Designing a nanobody against a DUF4428 domain-containing protein

The target is a DUF4428 domain-containing protein from Eubacteriales, or possibly one domain of it: MSRCVKCGKELNPIDVGLSKKLINRGATEFLCKACLAEKFAVTEALLDEKVRAFRAAGCVLFPPEDKE

The starting nanobody, numbered sequentially along its chain, is: QVQLVETGGGLVQPGGSLRLSCTASGFNFSDNNMNWVRQAPGKGLEWLSGINAALDVPYYADSVKGRFTISRDNAKNTLYLQMNSLQPDDTAVYFCAKPATDTYGIPRTTDGLDYWGQGTQVTVSS

Structure prediction before any mutation:
Amino acid sequence: MSRCVKCGKELNPIDVGLSKKLINRGATEFLCKACLAEKFAVTEALLDEKVRAFRAAGCVLFPPEDKE
Amino acid sequence: QVQLVETGGGLVQPGGSLRLSCTASGFNFSDNNMNWVRQAPGKGLEWLSGINAALDVPYYADSVKGRFTISRDNAKNTLYLQMNSLQPDDTAVYFCAKPATDTYGIPRTTDGLDYWGQGTQVTVSS
Repeated sequence: MSRCVKCGKELNPIDVGLSKKLINRGATEFLCKACLAEKFAVTEALLDEKVRAFRAAGCVLFPPEDKE
Repeated sequence: QVQLVETGGGLVQPGGSLRLSCTASGFNFSDNNMNWVRQAPGKGLEWLSGINAALDVPYYADSVKGRFTISRDNAKNTLYLQMNSLQPDDTAVYFCAKPATDTYGIPRTTDGLDYWGQGTQVTVSS
């Protein structure tokens, strides 16, 4: 179970994927989306938009969501 | 093979403007963080500006914020630096540079920049 190294929040797969995409593909320490937004001086909404674009382009860090 | 070639340097008067270009080849330009760095005579390397490829968001050192603008044209594999309000202490060799990986955080230092062009001289003098 991974936690944000800055705030301690429990991370979901999107947080891990964003950390690897934006910082280091081989990272073993991660930031949550909120801390990433702060670090890069952008909004969480922008990060959400980028995740959708990465997923649509087939980026392996953001696999399609599971079916219900 | 990665190649980066800077052009657009030259002699300019104080208060003047120049636009530098960096033509890239040998890698996927649109997926790579790109950076401008300079080295003034007798000084160390100074990171000036970078663009995060994943976010398409520019970043600037405080020393150039408001005067310099980084941009890119992915169709031409070219990175640009528009430099306005140039002063004598902007005199330096200007380099474009990139890390080895496709992404690499916010580039605010010269550490972690693995590929460099040969540089272009900018001289600001009366």

All structures and binding effects described here are predicted by computation; none has been measured.

Is predicted binding to the target preserved in the I106M variant? No, it is reduced. Ile106, in the binder's CDR3 loop, has no consistent contact with the target, yet with methionine there the complex cannot be modelled reliably. The contacts do not explain the loss. The starting nanobody remains the incumbent, the best design so far and the basis for the next round.

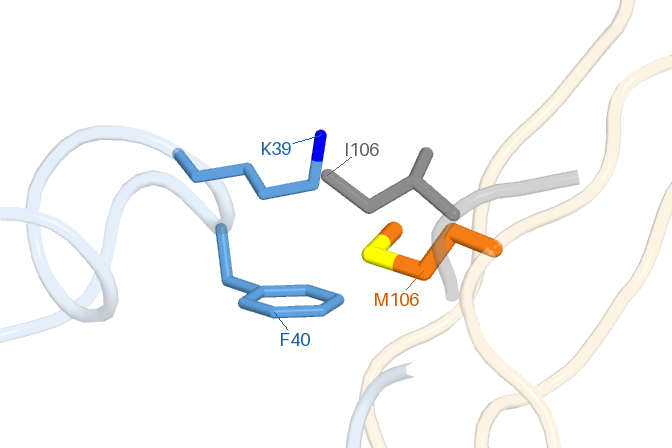
I106M is shown with the old side chain in gray, the new one in orange and target residues Lys39 and Phe40 in blue. Dashes in these pictures mark polar contacts in a single prediction; some don't hold up in repeat predictions, and the text doesn't count them.

True or false: N52D+L55F+T103R+I106V would boost the binder's predicted affinity. False; it goes down. In the incumbent, CDR2 residue Leu55 rests against target Leu22 and Phe40, which Asn52 only grazes. In CDR3, Thr103 brushes target Lys21, Leu22 and Ile23, while Ile106 has no regular partner. The variant finds no dependable binding position. No single substitution can be blamed, and all are dropped.

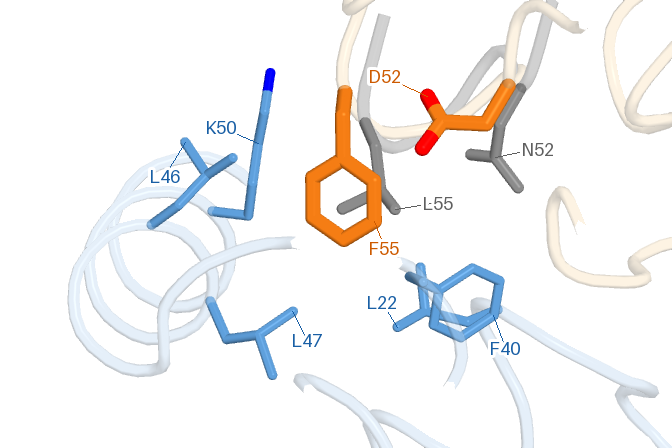
L55F and N52D are shown with target Leu22, Phe40, Leu46, Leu47 and Lys50.

Does L55T represent an improvement in modelled binding? No, a regression, so leucine stays. Binder Leu55 lies against target Leu22 and Phe40, whereas with threonine the nanobody's placement becomes uncertain. Threonine is shorter and more polar, so it probably covers these hydrophobic side chains less well.

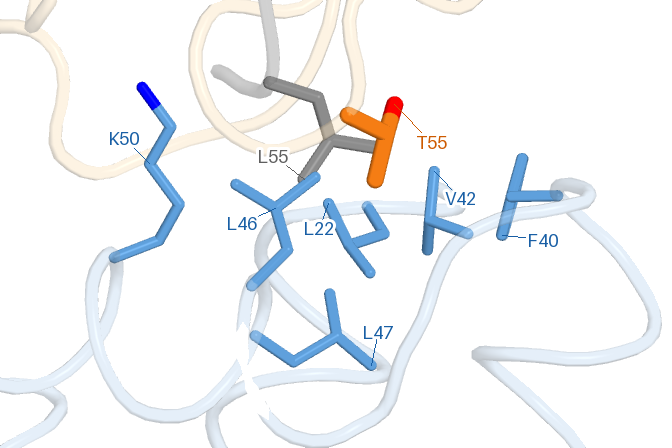
L55T is shown with target Leu22, Phe40, Val42, Leu46, Leu47 and Lys50.

Suppose the budget covers only variants expected to bind better. Does N52H qualify? It does; predicted binding goes up. Where binder Asn52 only skims target Leu22 and Phe40, His52 packs against both and hydrogen-bonds to the Leu22 backbone. The imidazole ring plausibly suits this spot because it offers a flat packing surface along with a polar nitrogen. N52H joins the incumbent.

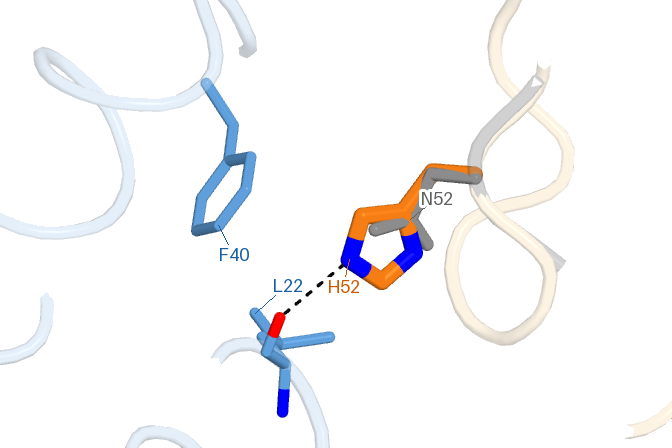
N52H is shown with target Leu22 and Phe40.

Is L55W a favorable change for binding the target? No, it is predicted to be strongly unfavorable and is discarded. In the incumbent, Leu55 sits against target Leu22 and Phe40, and its backbone now hydrogen-bonds to target Lys50. Tryptophan leaves no trustworthy model of the complex. Since threonine also loses, the site seems to select for size and shape as well as hydrophobicity.

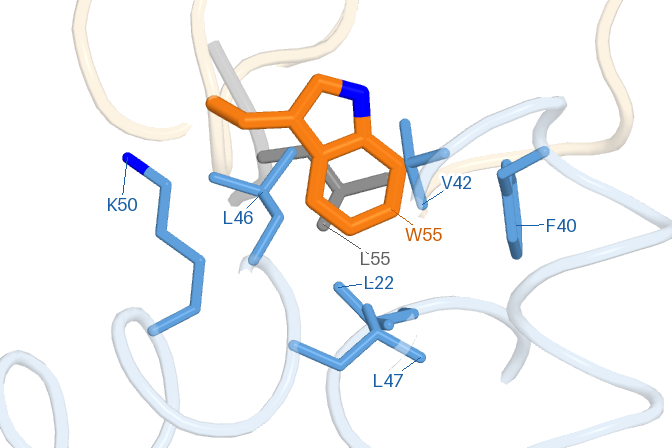
L55W is shown with target Leu22, Phe40, Val42, Leu46, Leu47 and Lys50.

Would Y59F help or hurt the modelled interaction? It hurts. Tyr59, in the binder's CDR2, leans on target Phe40 and hydrogen-bonds to that residue's backbone. Phenylalanine keeps the packing but lacks the hydroxyl needed for the bond. That bond is therefore the likely source of tyrosine's advantage, and Tyr59 stays.

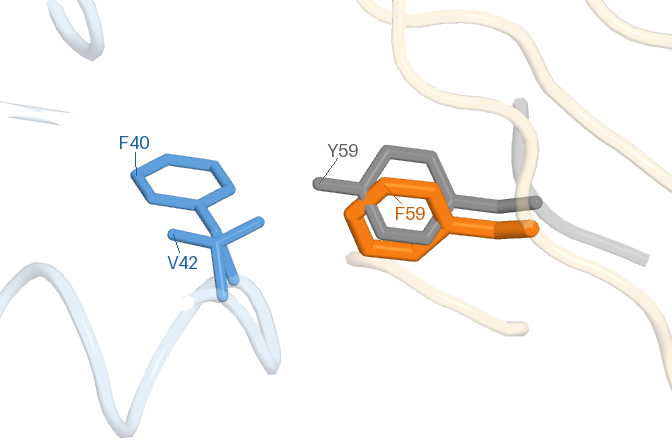
Y59F is shown with target Phe40 and Val42.

Is predicted binding preserved in the D102S variant? Yes, essentially. Neither aspartate nor serine at this CDR3 position holds a lasting contact with the target. Neighboring binder residue Thr103 gains packing against target Asn24, but this brings no clear overall benefit, and the incumbent is unchanged.

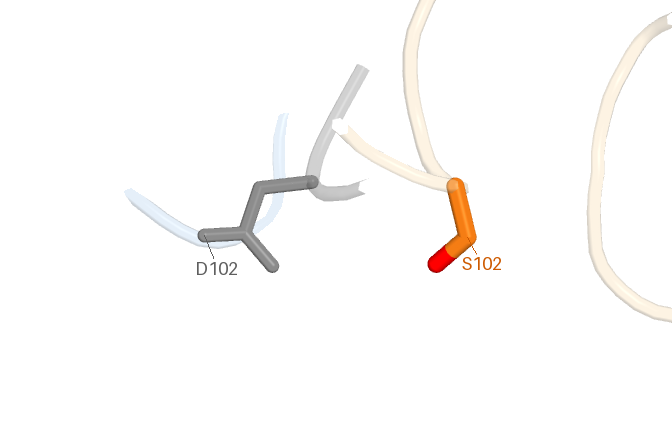
D102S is shown with the old binder laid onto the new pose and no target residue near enough to draw.

True or false: A54M+L55Y+T103W+Y104W would raise computed affinity. False; it falls sharply. In the incumbent, Ala54 fits against target Lys21 and Phe54, and Leu55 meets target Leu22, Phe40 and Lys50. Binder Thr103 grazes target Ile23, while binder Tyr104 lies against target Leu22 and Ile23 and shares a backbone hydrogen bond with the latter. The variant cannot be placed with confidence and is rejected. Every new side chain is larger, so crowding is plausible, though the individual effects cannot be separated.

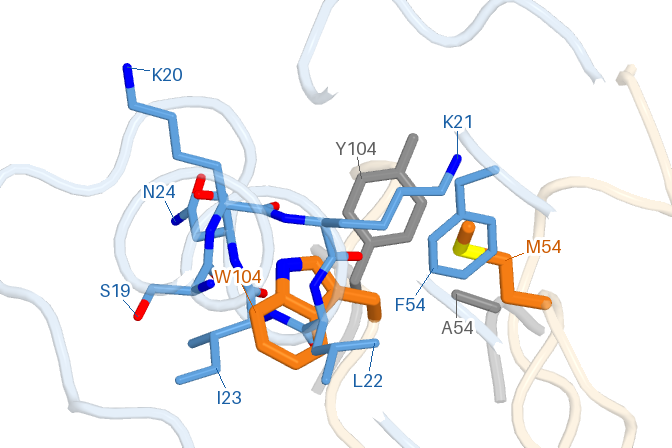
Y104W and A54M are shown with the variant laid onto the earlier design's pose, beside target Ser19 through Asn24 and Phe54.

Does G105D represent an improvement in binding? Yes, a predicted improvement. Gly105 in the binder's CDR3 only brushes target Leu22 and Ile23. Asp105 packs against target Ile23 and forms a salt bridge with target Lys39. The gain probably comes from placing a negative charge within reach of that lysine, along with the added packing. G105D is carried forward.

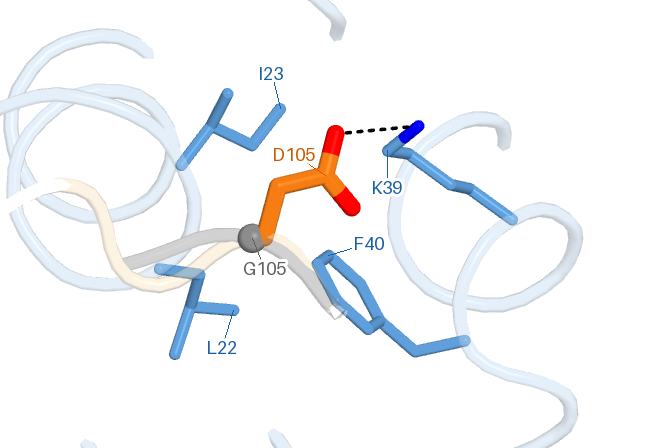
G105D is shown with target Leu22, Ile23, Lys39 and Phe40.

If only gains in binding earn a place, does D102Y qualify? It does not; computed binding is flat. Binder Asp102 makes glancing contact with target Arg25, and tyrosine merely skims target Ile23, Asn24 and Arg25. The large ring apparently finds nowhere to settle, and the incumbent stands.

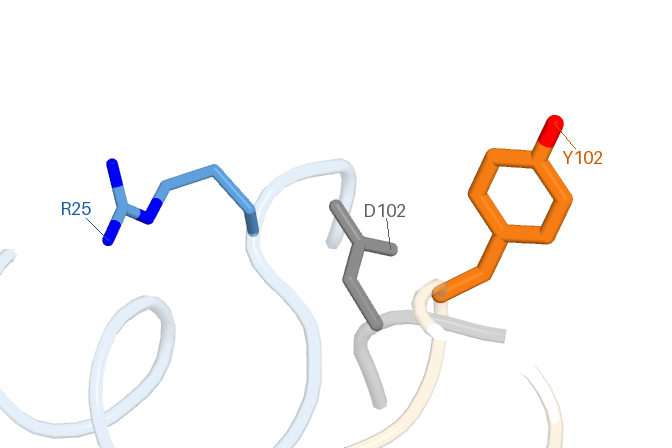
D102Y is shown with target Arg25.

Would D56Y count as a favorable change? No, predicted binding is far weaker. Asp56 in the binder's CDR2 lightly touches target Lys50, while tyrosine keeps no consistent target contact. Removing a negative charge near that lysine may matter, although so light a contact does not fully explain so large a loss. The substitution is dropped.

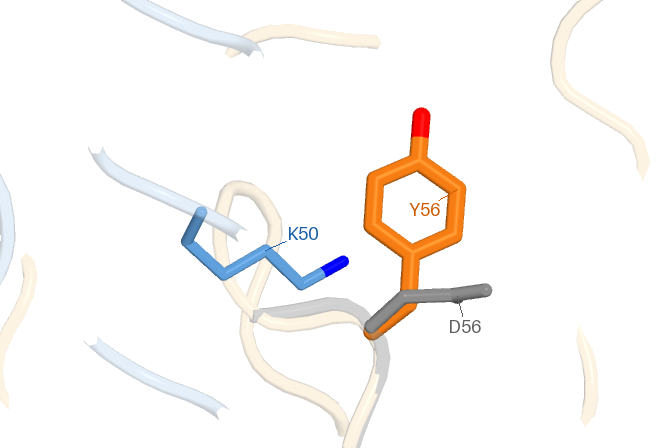
D56Y is shown with target Lys50.

Would L55D help or hurt the interaction? It is predicted to hurt badly. Binder Leu55 supplies packing against target Leu22 and Phe40 and a backbone hydrogen bond to target Lys50; with aspartate, no reliable arrangement of the complex emerges. Burying a short, charged side chain against hydrophobic residues is probably costly, even with a lysine nearby. The incumbent keeps leucine.

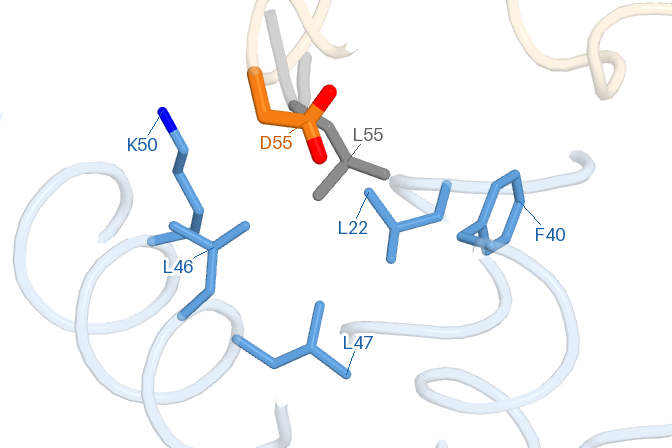
L55D is shown with the variant laid onto the earlier design's pose, beside target Leu22, Phe40, Leu46, Leu47 and Lys50.

Is modelled binding preserved in the P107F variant? Preserved and improved. Neither proline nor phenylalanine at this CDR3 position engages the target consistently, but adjacent binder residue Ile106 now packs against target Phe40. The effect seems indirect: replacing a rigid proline may let the loop present its neighbor to that aromatic ring. P107F enters the incumbent.

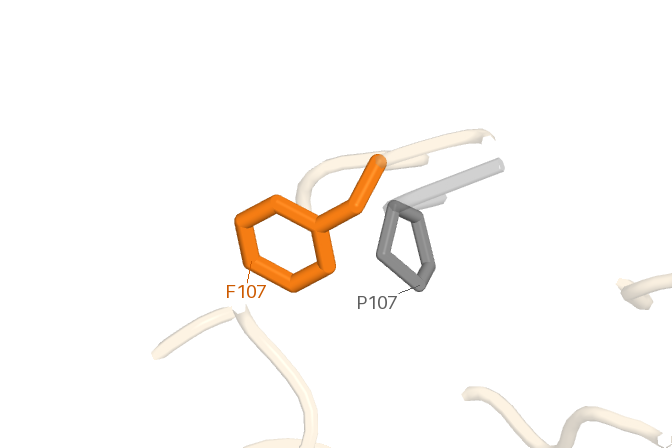
P107F is shown with no target residue near enough to draw.

True or false: D102G would boost predicted affinity. False; it stays level. Binder Asp102 grazes target Asn24 and Arg25, whereas glycine makes a hydrogen bond from its backbone to that of Arg25. The cost of ordering a more flexible loop may offset the new bond. This round leaves the incumbent as it is.

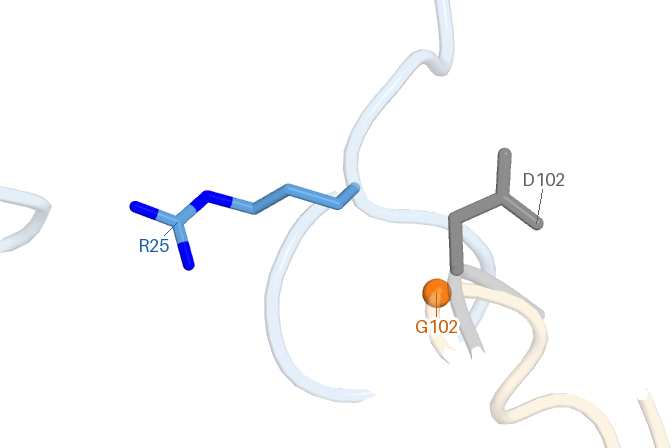
D102G is shown with target Arg25.

Does D56E+T101D+D102G+T103N represent an improvement? Yes, computed binding improves, and this variant becomes the incumbent. Binder Glu56 forms a salt bridge with target Lys50, which the shorter aspartate hardly reaches. Binder Gly102 trades light contact with target Asn24 and Arg25 for the backbone bond to Arg25. In the same loop, position 101 still has no regular partner, and Asn103 skims target Ile23 and Asn24 as threonine does. Binder Tyr104 also gains packing against target Lys21. The salt bridge is an appealing explanation, since D102G alone is neutral, but the credit belongs to the set.

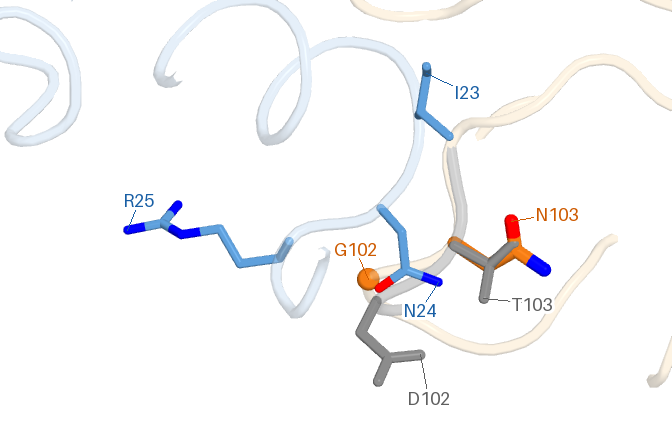
D102G and T103N are shown with target Ile23, Asn24 and Arg25.

On a budget reserved for improvements, does N28T+N33D+P58T+A100S qualify? It does not; predicted binding goes down. These binder positions, 28 and 33 in CDR1, 58 in CDR2 and 100 in CDR3, have no persistent target contact before or after. Yet binder Tyr104 loses its packing against target Asn24, as does binder Ile106 against target Phe40. The substitutions may together shift the loops, and none is kept.

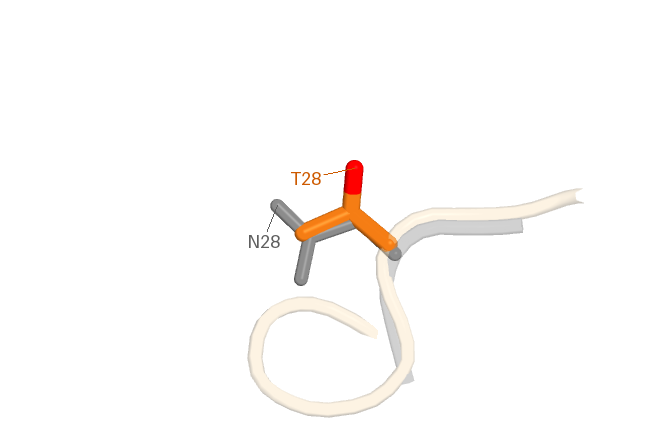
N28T is shown with no target residue near enough to draw.

Is Y59T favorable for binding the target? No, it is modelled as unfavorable and is set aside. Threonine gives up both the packing and the hydrogen bond that binder Tyr59 makes with target Phe40, probably because it is too short to reach. Elsewhere, binder Leu55 loses its backbone bond to target Lys50, and binder Tyr104 no longer packs against target Asn24 and Arg25.

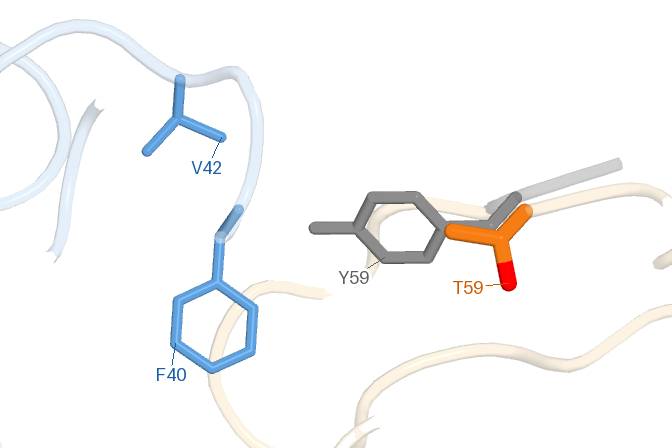
Y59T is shown with target Phe40 and Val42.

Would A54I help or hurt the predicted interaction? It hurts, so alanine stays. Ala54 in the binder's CDR2 nestles against target Lys21 and Phe54. Isoleucine keeps Phe54, exchanges Lys21 for target Leu22 and gains a backbone hydrogen bond to target Lys50. Meanwhile, binder Leu55 loses its own bond to that lysine, and binder Tyr104 loses its packing against target Asn24. The bulkier side chain appears to disturb the surrounding fit.

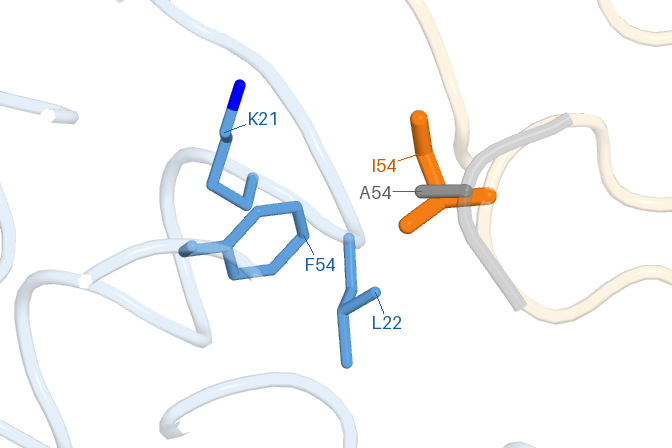
A54I is shown with target Lys21, Leu22 and Phe54.

The best design overall carries N52H+D56E+T101D+D102G+T103N+G105D+P107F. It is predicted to bind far better than the starting nanobody, with a confidently modelled interface. Its sequence is: QVQLVETGGGLVQPGGSLRLSCTASGFNFSDNNMNWVRQAPGKGLEWLSGIHAALEVPYYADSVKGRFTISRDNAKNTLYLQMNSLQPDDTAVYFCAKPADGNYDIFRTTDGLDYWGQGTQVTVSS

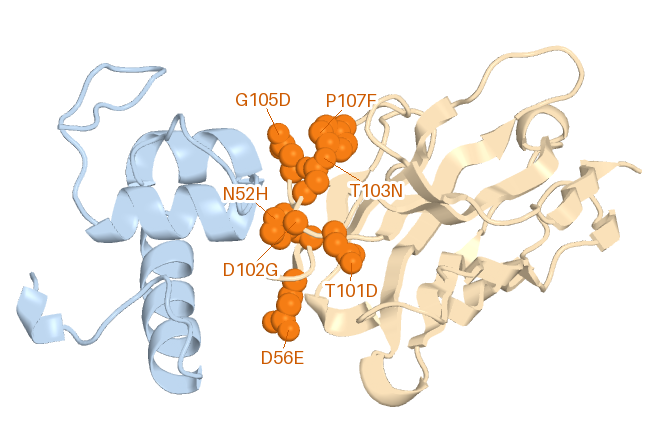
The whole final complex is shown with the target in pale blue, the binder in pale orange and the side chains that differ from the start as orange spheres.

The predictions favor a binder whose CDR2 fits closely over the target's helical residues Leu22 and Phe40. That means histidine at 52 and tyrosine at 59, each combining ring packing with a hydrogen bond to the target backbone, and a medium-sized hydrophobic leucine at 55. A small alanine at 54 suits target Lys21 and Phe54.

They also favor acidic binder residues facing target lysines: Asp105 at Lys39 and, less certainly because it is never tested alone, Glu56 at Lys50. In CDR3, Tyr104 lies along target Lys21 through Arg25, while the binder backbone at 102, 104 and 105 hydrogen-bonds to that stretch. Phenylalanine at binder position 107 seems to help indirectly, by bringing Ile106 against target Phe40.

The predictions argue against bulky aromatic, short polar or acidic residues at binder position 55, added bulk at 54, tyrosine at 56, loss of the tyrosine at 59 and methionine at 106. The single substitutions tried at 102 make little difference, even when a hydrogen bond appears, so a new contact alone is no assurance of better predicted binding.